# Editing a minibinder against a BppU family phage baseplate upper protein

The target was a BppU family phage baseplate upper protein from Peptoniphilaceae.

Target sequence: MEKLFNITVDLKNNSGVYEGLVQYDNKTSIIYITLVEGLRVIELGEYEEIYCLIKRPDKVKLKIPCEVSDDKKTLKVVMTDSALSVPGVLSCEIKIHKEDEILTSGDFYLKIRKTLASGVCGDIVTNPFLPKIAGPPGPPGPPGKDGHTPIIGIDFFREEDKERMLEEINISRIKEEDIFKLF

Starting binder sequence: SHEKMREFPTLQMLFMNLMRAAQKRAKEKGLEVTKDTMLEQMAEIAEEDPEVKANAKRFMEMVRENQ

The two are predicted to dock like this:
């Protein structure tokens, strides 16, 4: 059984924080990434290497190779237990190498929830008469709606982009209904 | 469905970039940046590029379906 996460990463802008990853999960959390530049989805051309560069909360850096879909529009990242070993927020970017060229995406962030197994791998007490069984860690919020990929800070627009645009253009009165009339 | 769930985050990002492009275009033209001028510039960009128009329509369809 796998957990599937669908995210979009912009080449030029940072993305939001994505939740739903659990500490010590291994090879069961699959992230599908679509790259965007401007008003277009990027179709991947020739490349020598594509990977997700990850910085863990403890500052350790990891590379996870990306698989490219047959249609060249989607990257697949299989999250490892080493990438998910430290709870907190991973800082991530996609790197694409071709000859001496290197393309780096905007940053995206993956939040890792602490597991009950944290700190004592494999030692889960199952005896109900042991009163020292620790209570659960404080929960992160549940995943978003209906089991779809969580997108934090983007309800219709990313909060940081919405606020900046509203401040710059002073158009706080644009509503979803106005946009619905256009499209 | 799996295709629909994969599609929505991408369409949302493309739509936000359309708003950014509309703002930039309005400023380049020296237009006052208002609700009406933003909507006009978004519409102009979408009419100039069928793919942008299709993506924006698809995004709004998915927003309506999920309300």
């Amino acid at each position: 059984m796998e957990k599937l996460f669908n995210i979009t990463v912009d080449l030029k802008n940072n993305s939001g924080v994505y939740e739903g990853l659990v500490q010590y999960d291994n090879k069961t959390s699959i992230i599908y990434i679509t790259l965007v530049e401007g008003l277009r989805v990027i179709e991947l051309g020739e490349y020598e290497e594509i990977y997700c560069l990850i910085k863990r909360p403890d500052k350790v850096k990891l590379k996870i190779p990306c698989e490219v879909s047959d249609d060249k529009k989607t990257l697949k990242v299989v999250m490892t237990d080493s990438a998910l070993s430290v709870p907190g927020v991973l800082s991530c970017e996609i790197k694409i190498h071709k000859e001496d060229e290197i393309l780096t995406s905007g940053d995206f962030y993956l939040k890792i929830r602490k597991t009950l197994a944290s700190g004592v791998c494999g030692d889960i007490v199952t005896n109900p008469f042991l009163p020292k069984i620790a209570g659960p860690p404080g929960p992160p919020g549940p995943p978003g709606k209906d089991g779809h990929t969580p997108i934090i800070g983007i309800d219709f627009f990313r909060e940081e982009d919405k606020e900046r645009m509203l401040e710059e253009i002073n158009i706080s009165r644009i509503k979803e209904e106005d946009i619905f009339k256009l499209f | 469905s799996h295709e629909k769930m994969r599609e929505f985050p991408t369409l949302q990002m493309l739509f936000m970039n359309l708003m950014r492009a509309a703002q930039k275009r309005a400023k380049e033209k020296g237009l006052e940046v208002t609700k009406d001028t933003m909507l006009e510039q978004m519409a102009e960009i979408a009419e100039e590029d069928p793919e942008v128009k299709a993506n924006a329509k698809r995004f709004m369809e998915m927003v309506r379906e999920n309300q």

All structures and binding effects described here, however plausible, were computed rather than measured.

## N17→R and R64→K

In the starting binder, the first template, N17 on helix 1 hydrogen-bonded to target D10 and the G38 backbone. Binder R64 on helix 3 lay against target F180 and bonded to its backbone.

The variant was predicted to be deleterious and was dropped. R17 formed a salt bridge with target D10, but K64 only grazed F180, and the binder shifted, losing its backbone hydrogen bond to target T8. These losses may have outweighed the new charge pair.

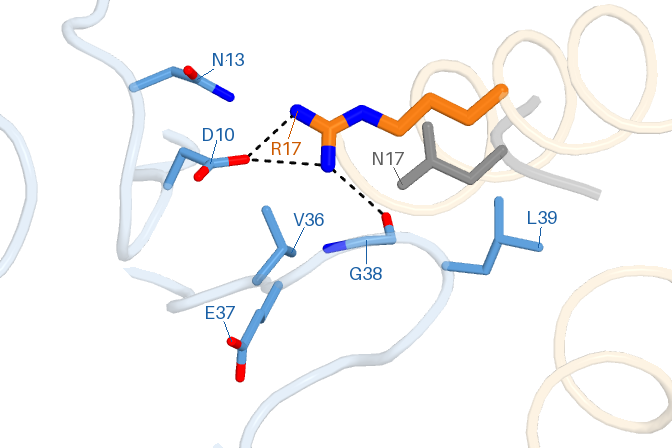
N17→R, with the old side chain in gray, the new in orange, and target residues including D10 and G38 in blue. Throughout, dashed lines are the polar contacts of just the one model drawn; a bond that most other predictions lack is treated as absent in the text.

## Q12→M and M19→L

Both edits lay on helix 1, where Q12 rested against target F156 and M19 had no consistent target partner.

Together they were predicted to be neutral, so the template stayed. M12 still met target F156, and L19 reached target I169, but this extra hydrophobic contact brought no evident advantage.

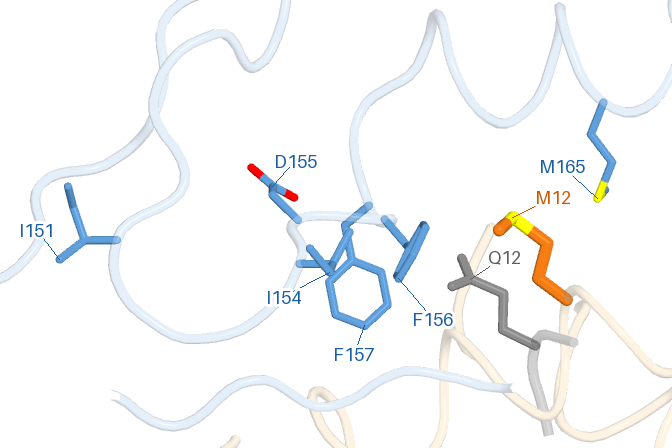
Q12→M near target I154, F156 and F157.

## N17→R and F59→Q

Binder N17, the partner of target D10 and G38, was now replaced along with F59, a helix 3 residue without a lasting target contact.

This pair was predicted to be strongly deleterious and was discarded. No reliable binding arrangement emerged. Arginine may have been too long for the site, or glutamine may have weakened the binder's own hydrophobic packing; neither edit was tested alone.

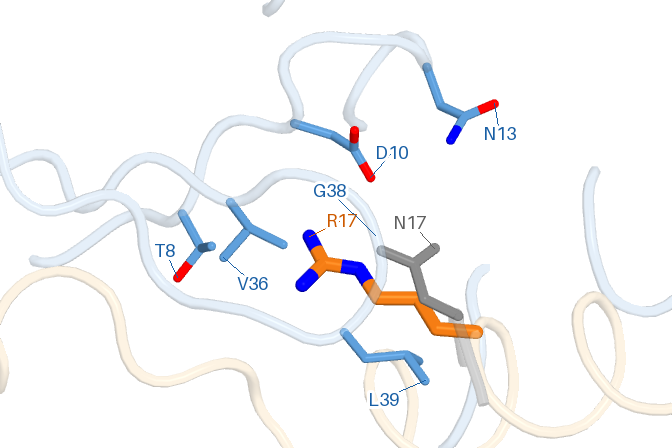
N17→R, superimposed on the template's pose, near target D10, N13 and G38.

## T10→V and Q23→K

On helix 1, T10 hydrogen-bonded to target T8 through both backbone and side chain and touched target T34. Binder Q23 leaned on target I169.

The edits were predicted to be neutral and were not kept. V10 preserved the backbone bond and the T34 contact, while K23 bonded to the backbone of target E168 and I169. Valine resembles threonine in shape, so the hydroxyl was perhaps dispensable, although K23 could have offset its loss.

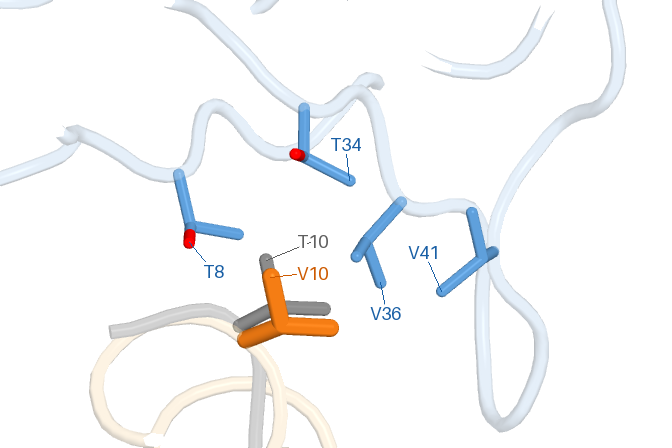
T10→V beside target T8, T34 and V36.

## L18→V and E51→I

L18 on helix 1 brushed target L39 and F183, while E51 on helix 3 formed a salt bridge with target R40.

Predicted to be strongly deleterious, the variant was set aside. It could not be placed on the target with confidence. Isoleucine cannot pair with the charge of R40, a plausible cause, though the smaller valine may also have loosened the packing.

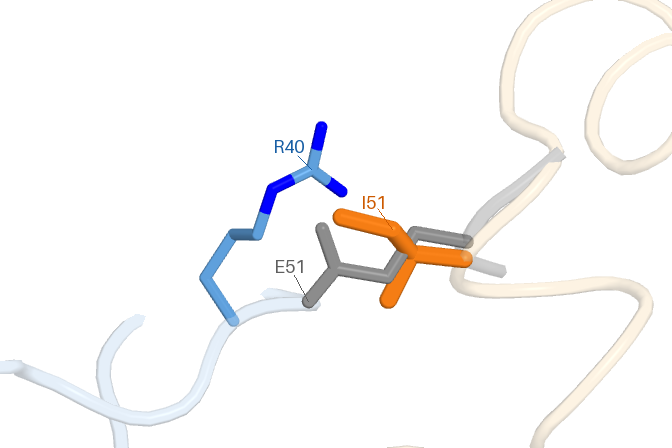
E51→I, overlaid on the template's pose, beside target R40.

## L14→E and M19→Y

L14 on helix 1 nestled among target V36, L39 and R40. Binder M19 made no regular contact with the target.

The combination was predicted to be strongly deleterious, and the template was retained. The bound position became uncertain. Burying a carboxylate against valine and leucine was probably costly despite the nearby arginine, and the bulk of Y19 may have contributed.

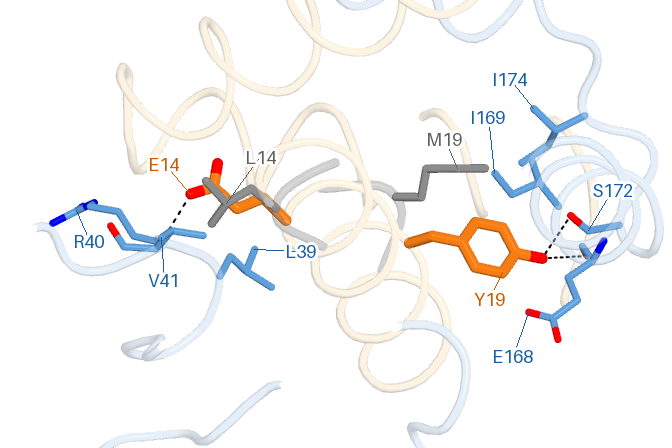
L14→E and M19→Y with target L39, R40, E168 and I169.

## L14→Y and Q67→M

Here tyrosine replaced the leucine that met target V36, L39 and R40. Methionine replaced the binder's terminal Q67, which hydrogen-bonded to target E176.

This variant too was predicted to be strongly deleterious and was dropped. Without a dependable model of the complex, the cause remained open: the ring may have crowded a leucine-sized site, and methionine was a poor hydrogen-bond partner for E176.

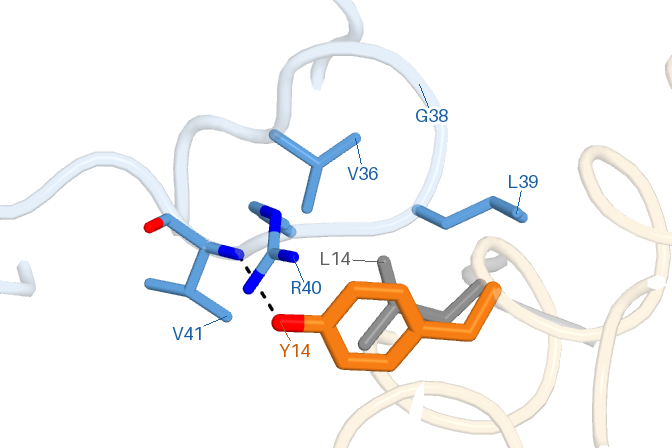
L14→Y among target V36, L39 and R40.

## L18→I and R64→F

Binder L18 lay at the fringe of target L39 and F183, and binder R64 held target F180 by packing and a hydrogen bond.

The edits were predicted to be deleterious and were not adopted. I18 settled against target L39, but the binder moved, F64 found no stable partner, and binder V63 left F180. The weakened hold around F180 was a likely reason.

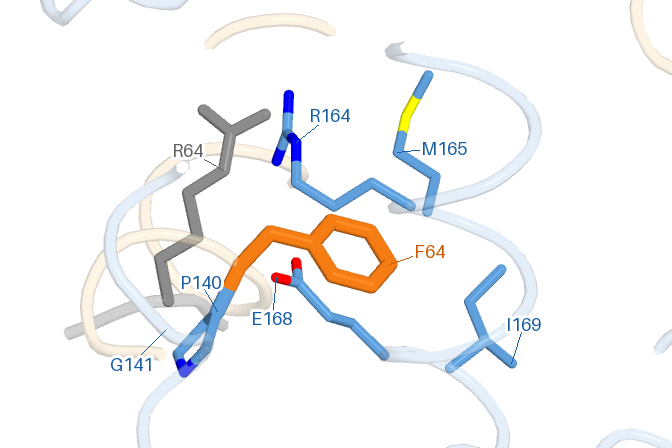
R64→F, with the old binder laid onto the new pose, near target R164, M165 and E168.

## M5→E and A43→K

M5 on helix 1 made only glancing contact with target N6 and H148, as did A43 on helix 2 with target L182.

The variant was predicted to be beneficial and became the template. E5 remained marginal, whereas K43 lay against target L182, presumably using its long hydrocarbon stem. Binder Q12, R20 and Q23 also gained contacts with target F157, N13 and E168, respectively. The benefit may therefore have reflected closer seating overall.

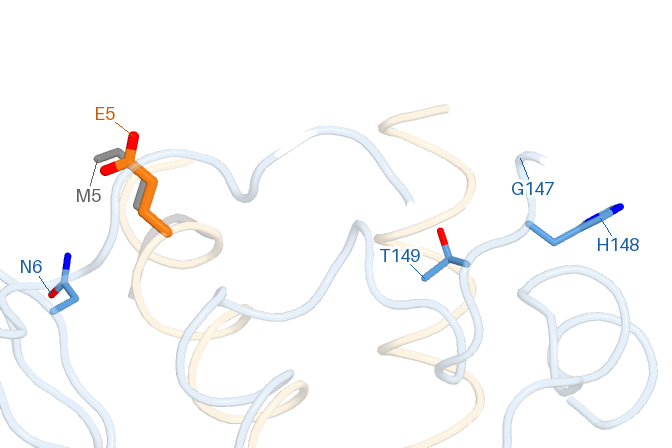
M5→E near target N6 and H148.

## R6→Y and Q12→M

In the new template, R6 on helix 1 hydrogen-bonded to target N6. Binder Q12 bonded to the backbone of target F156 and touched F157.

Replacing both was predicted to be deleterious, so the template stood. Y6 met target V41 instead, and M12 had no persistent contact. The lost hydrogen bonds probably mattered. When Q12→M had appeared in a neutral variant, Q12 had no such bond to lose.

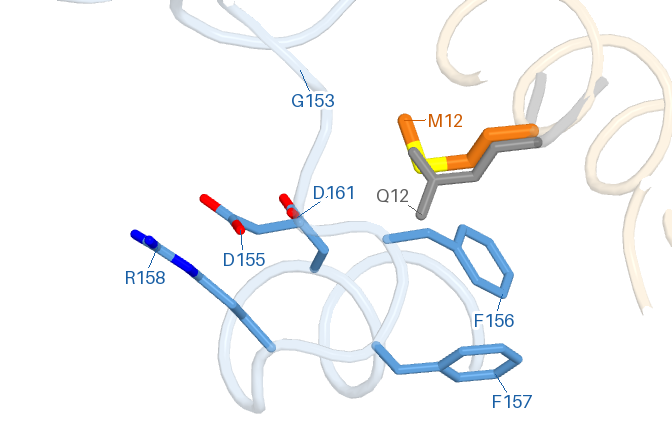
Q12→M near target F156, F157 and D161.

## R20→K and Q23→K

R20 on helix 1 touched target N13 and formed a salt bridge with E168, close to the like-charged target R164. Binder Q23 bonded to the backbone of target E168 and I169.

The lysine pair was predicted to be deleterious and was discarded. K20 kept the salt bridge but left N13, and K23 lost the bond to I169. Charge alone apparently did not replace the branched polar groups of arginine and glutamine, although Q23→K had earlier been tolerated alongside T10→V.

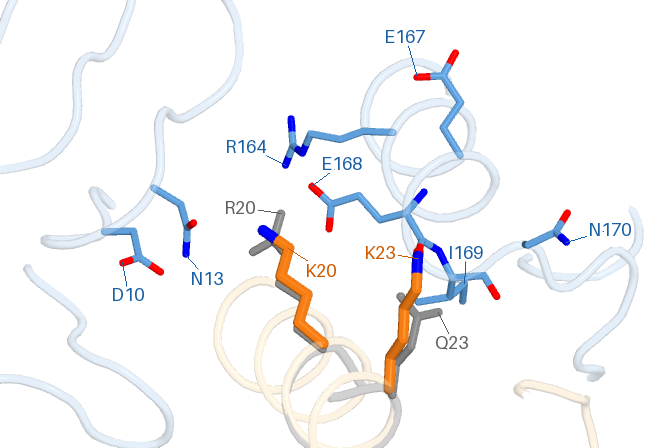
R20→K and Q23→K with target N13, R164, E168 and I169.

## M13→H and R20→K

M13 on helix 1 covered target T8 and V36, while binder R20 spanned target N13 and E168.

Again the result was predicted to be deleterious, leaving the template unchanged. H13 added a hydrogen bond to target D10, but K20 lost N13, and binder N17 no longer lay against target G38. Both variants with K20 thus pointed toward a preference for arginine, without isolating it.

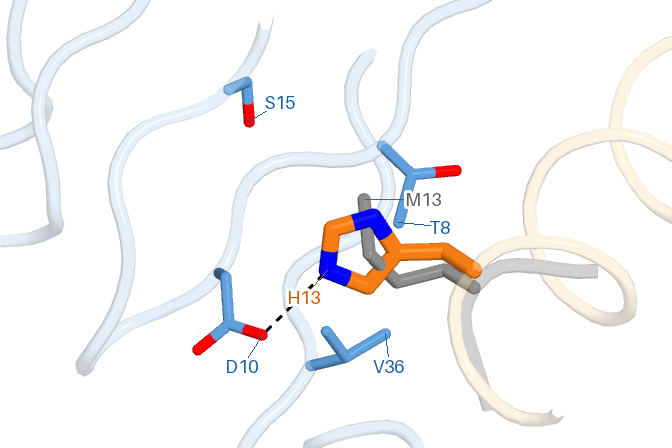
M13→H beside target T8, D10 and V36.

## R6→H and L14→K

Binder R6 bonded to target N6, and binder L14 occupied the patch formed by target V36, L39 and R40.

The variant was predicted to be strongly deleterious and was not kept. It yielded no trustworthy pose. Lysine would have put a positive charge beside hydrophobic residues and R40. Acidic, aromatic and basic replacements had now all accompanied large losses, suggesting a need for a compact aliphatic residue, though each came with another edit.

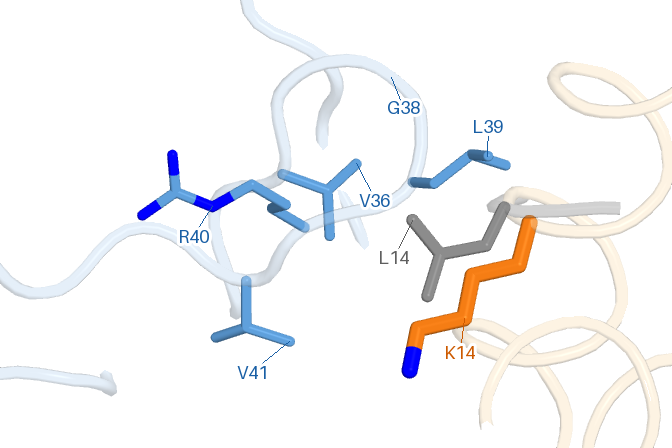
L14→K among target V36, L39 and R40.

## P9→N and T10→V

On helix 1, P9 scarcely reached target N6 and T8. Its neighbor T10 hydrogen-bonded to target T8 and rested on T34.

These edits were predicted to be beneficial, and both entered the template. N9 bonded to the backbone of target N6, and V10 kept the backbone bond to T8. Binder H2 also engaged target L4 and the N6 backbone. Since T10→V had appeared in a neutral variant, exchanging rigid proline for a hydrogen-bond donor seemed the likelier cause, but the edits may have cooperated.

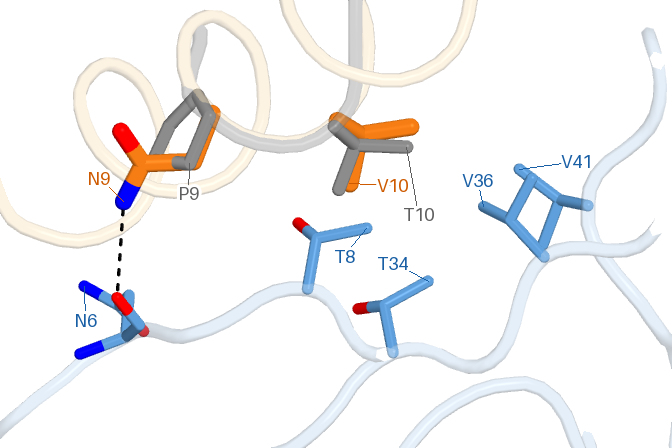
P9→N and T10→V with target N6, T8 and T34.

## H2→F and F59→L

H2, at the start of helix 1, touched target L4 and made a backbone hydrogen bond with N6. Binder F59 still lacked a steady target partner.

Predicted to be beneficial, this variant became the template. F2 retained the backbone bond and spread across target L4, F5, N6 and Y32, a largely hydrophobic surface suited to a phenyl ring. L59 met target F156, as did binder Q12 and F15. Better nonpolar packing at either site could have explained the gain.

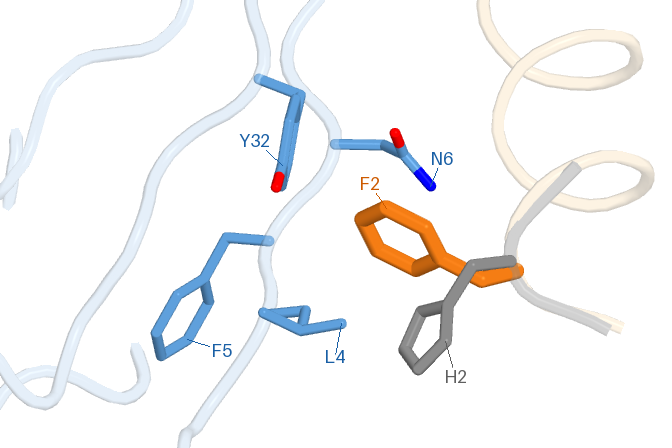
H2→F with target L4, F5, N6 and Y32.

## M60→L and Q67→N

M60 on helix 3 sat among target F156, I179 and F180, and binder Q67 hydrogen-bonded to target E176.

The pair was predicted to be neutral and was not carried forward. The pose changed, bringing L60 against target L166 and E167 and leaving N67 just within reach of target E163. The contacts did not explain why this rearrangement made so little difference.

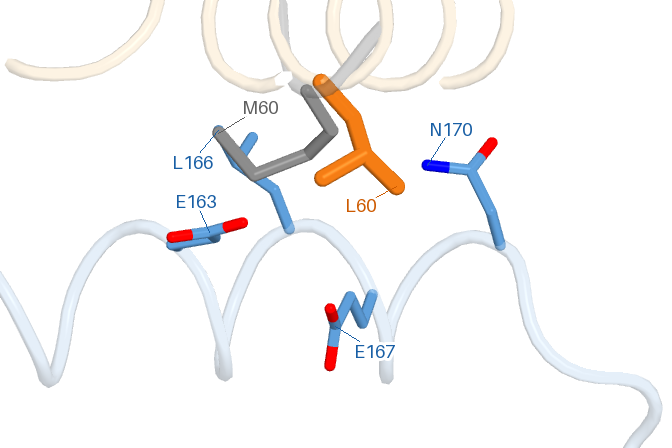
M60→L, with the old binder laid onto the new pose, near target L166 and E167.

## The final design and what the target favored

The best design carried H2→F, M5→E, P9→N, T10→V, A43→K and F59→L, which together were predicted to be strongly beneficial relative to the start. Its interface was modelled with confidence.

Final binder sequence: SFEKEREFNVLQMLFMNLMRAAQKRAKEKGLEVTKDTMLEQMKEIAEEDPEVKANAKRLMEMVRENQ

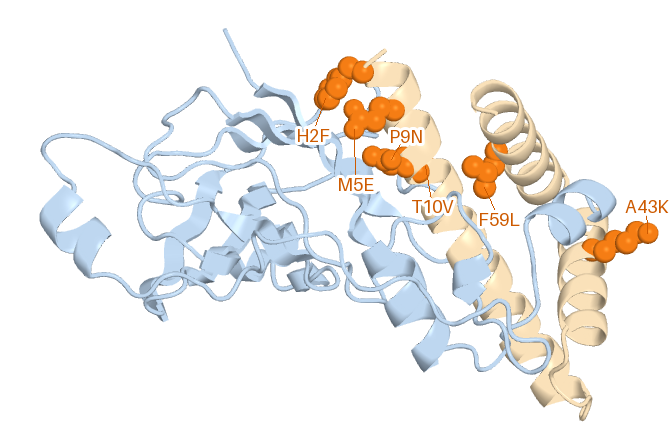
The final complex, with the target in pale blue, the binder in pale orange and the edited side chains as orange spheres.

Along helix 1, the predictions favored an aromatic residue at binder position 2 against target L4, F5 and Y32, asparagine at 9 for the target N6 backbone, and valine or threonine at 10 beside target T8 and T34. They also favored leucine at 14 against target V36 and L39, asparagine at 17 for target D10 and G38, and arginine at 20 between target N13 and E168.

On the other helices, the favored designs paired binder E51 with target R40 and placed K43 on target L182, L59 on target F156 and R64 on target F180. Because edits came in pairs, each preference remained an inference. The predictions argued most strongly against charge or a bulky ring at binder position 14, and also disfavored variants with arginine at 17, lysine at 20, or the loss of E51 or R64.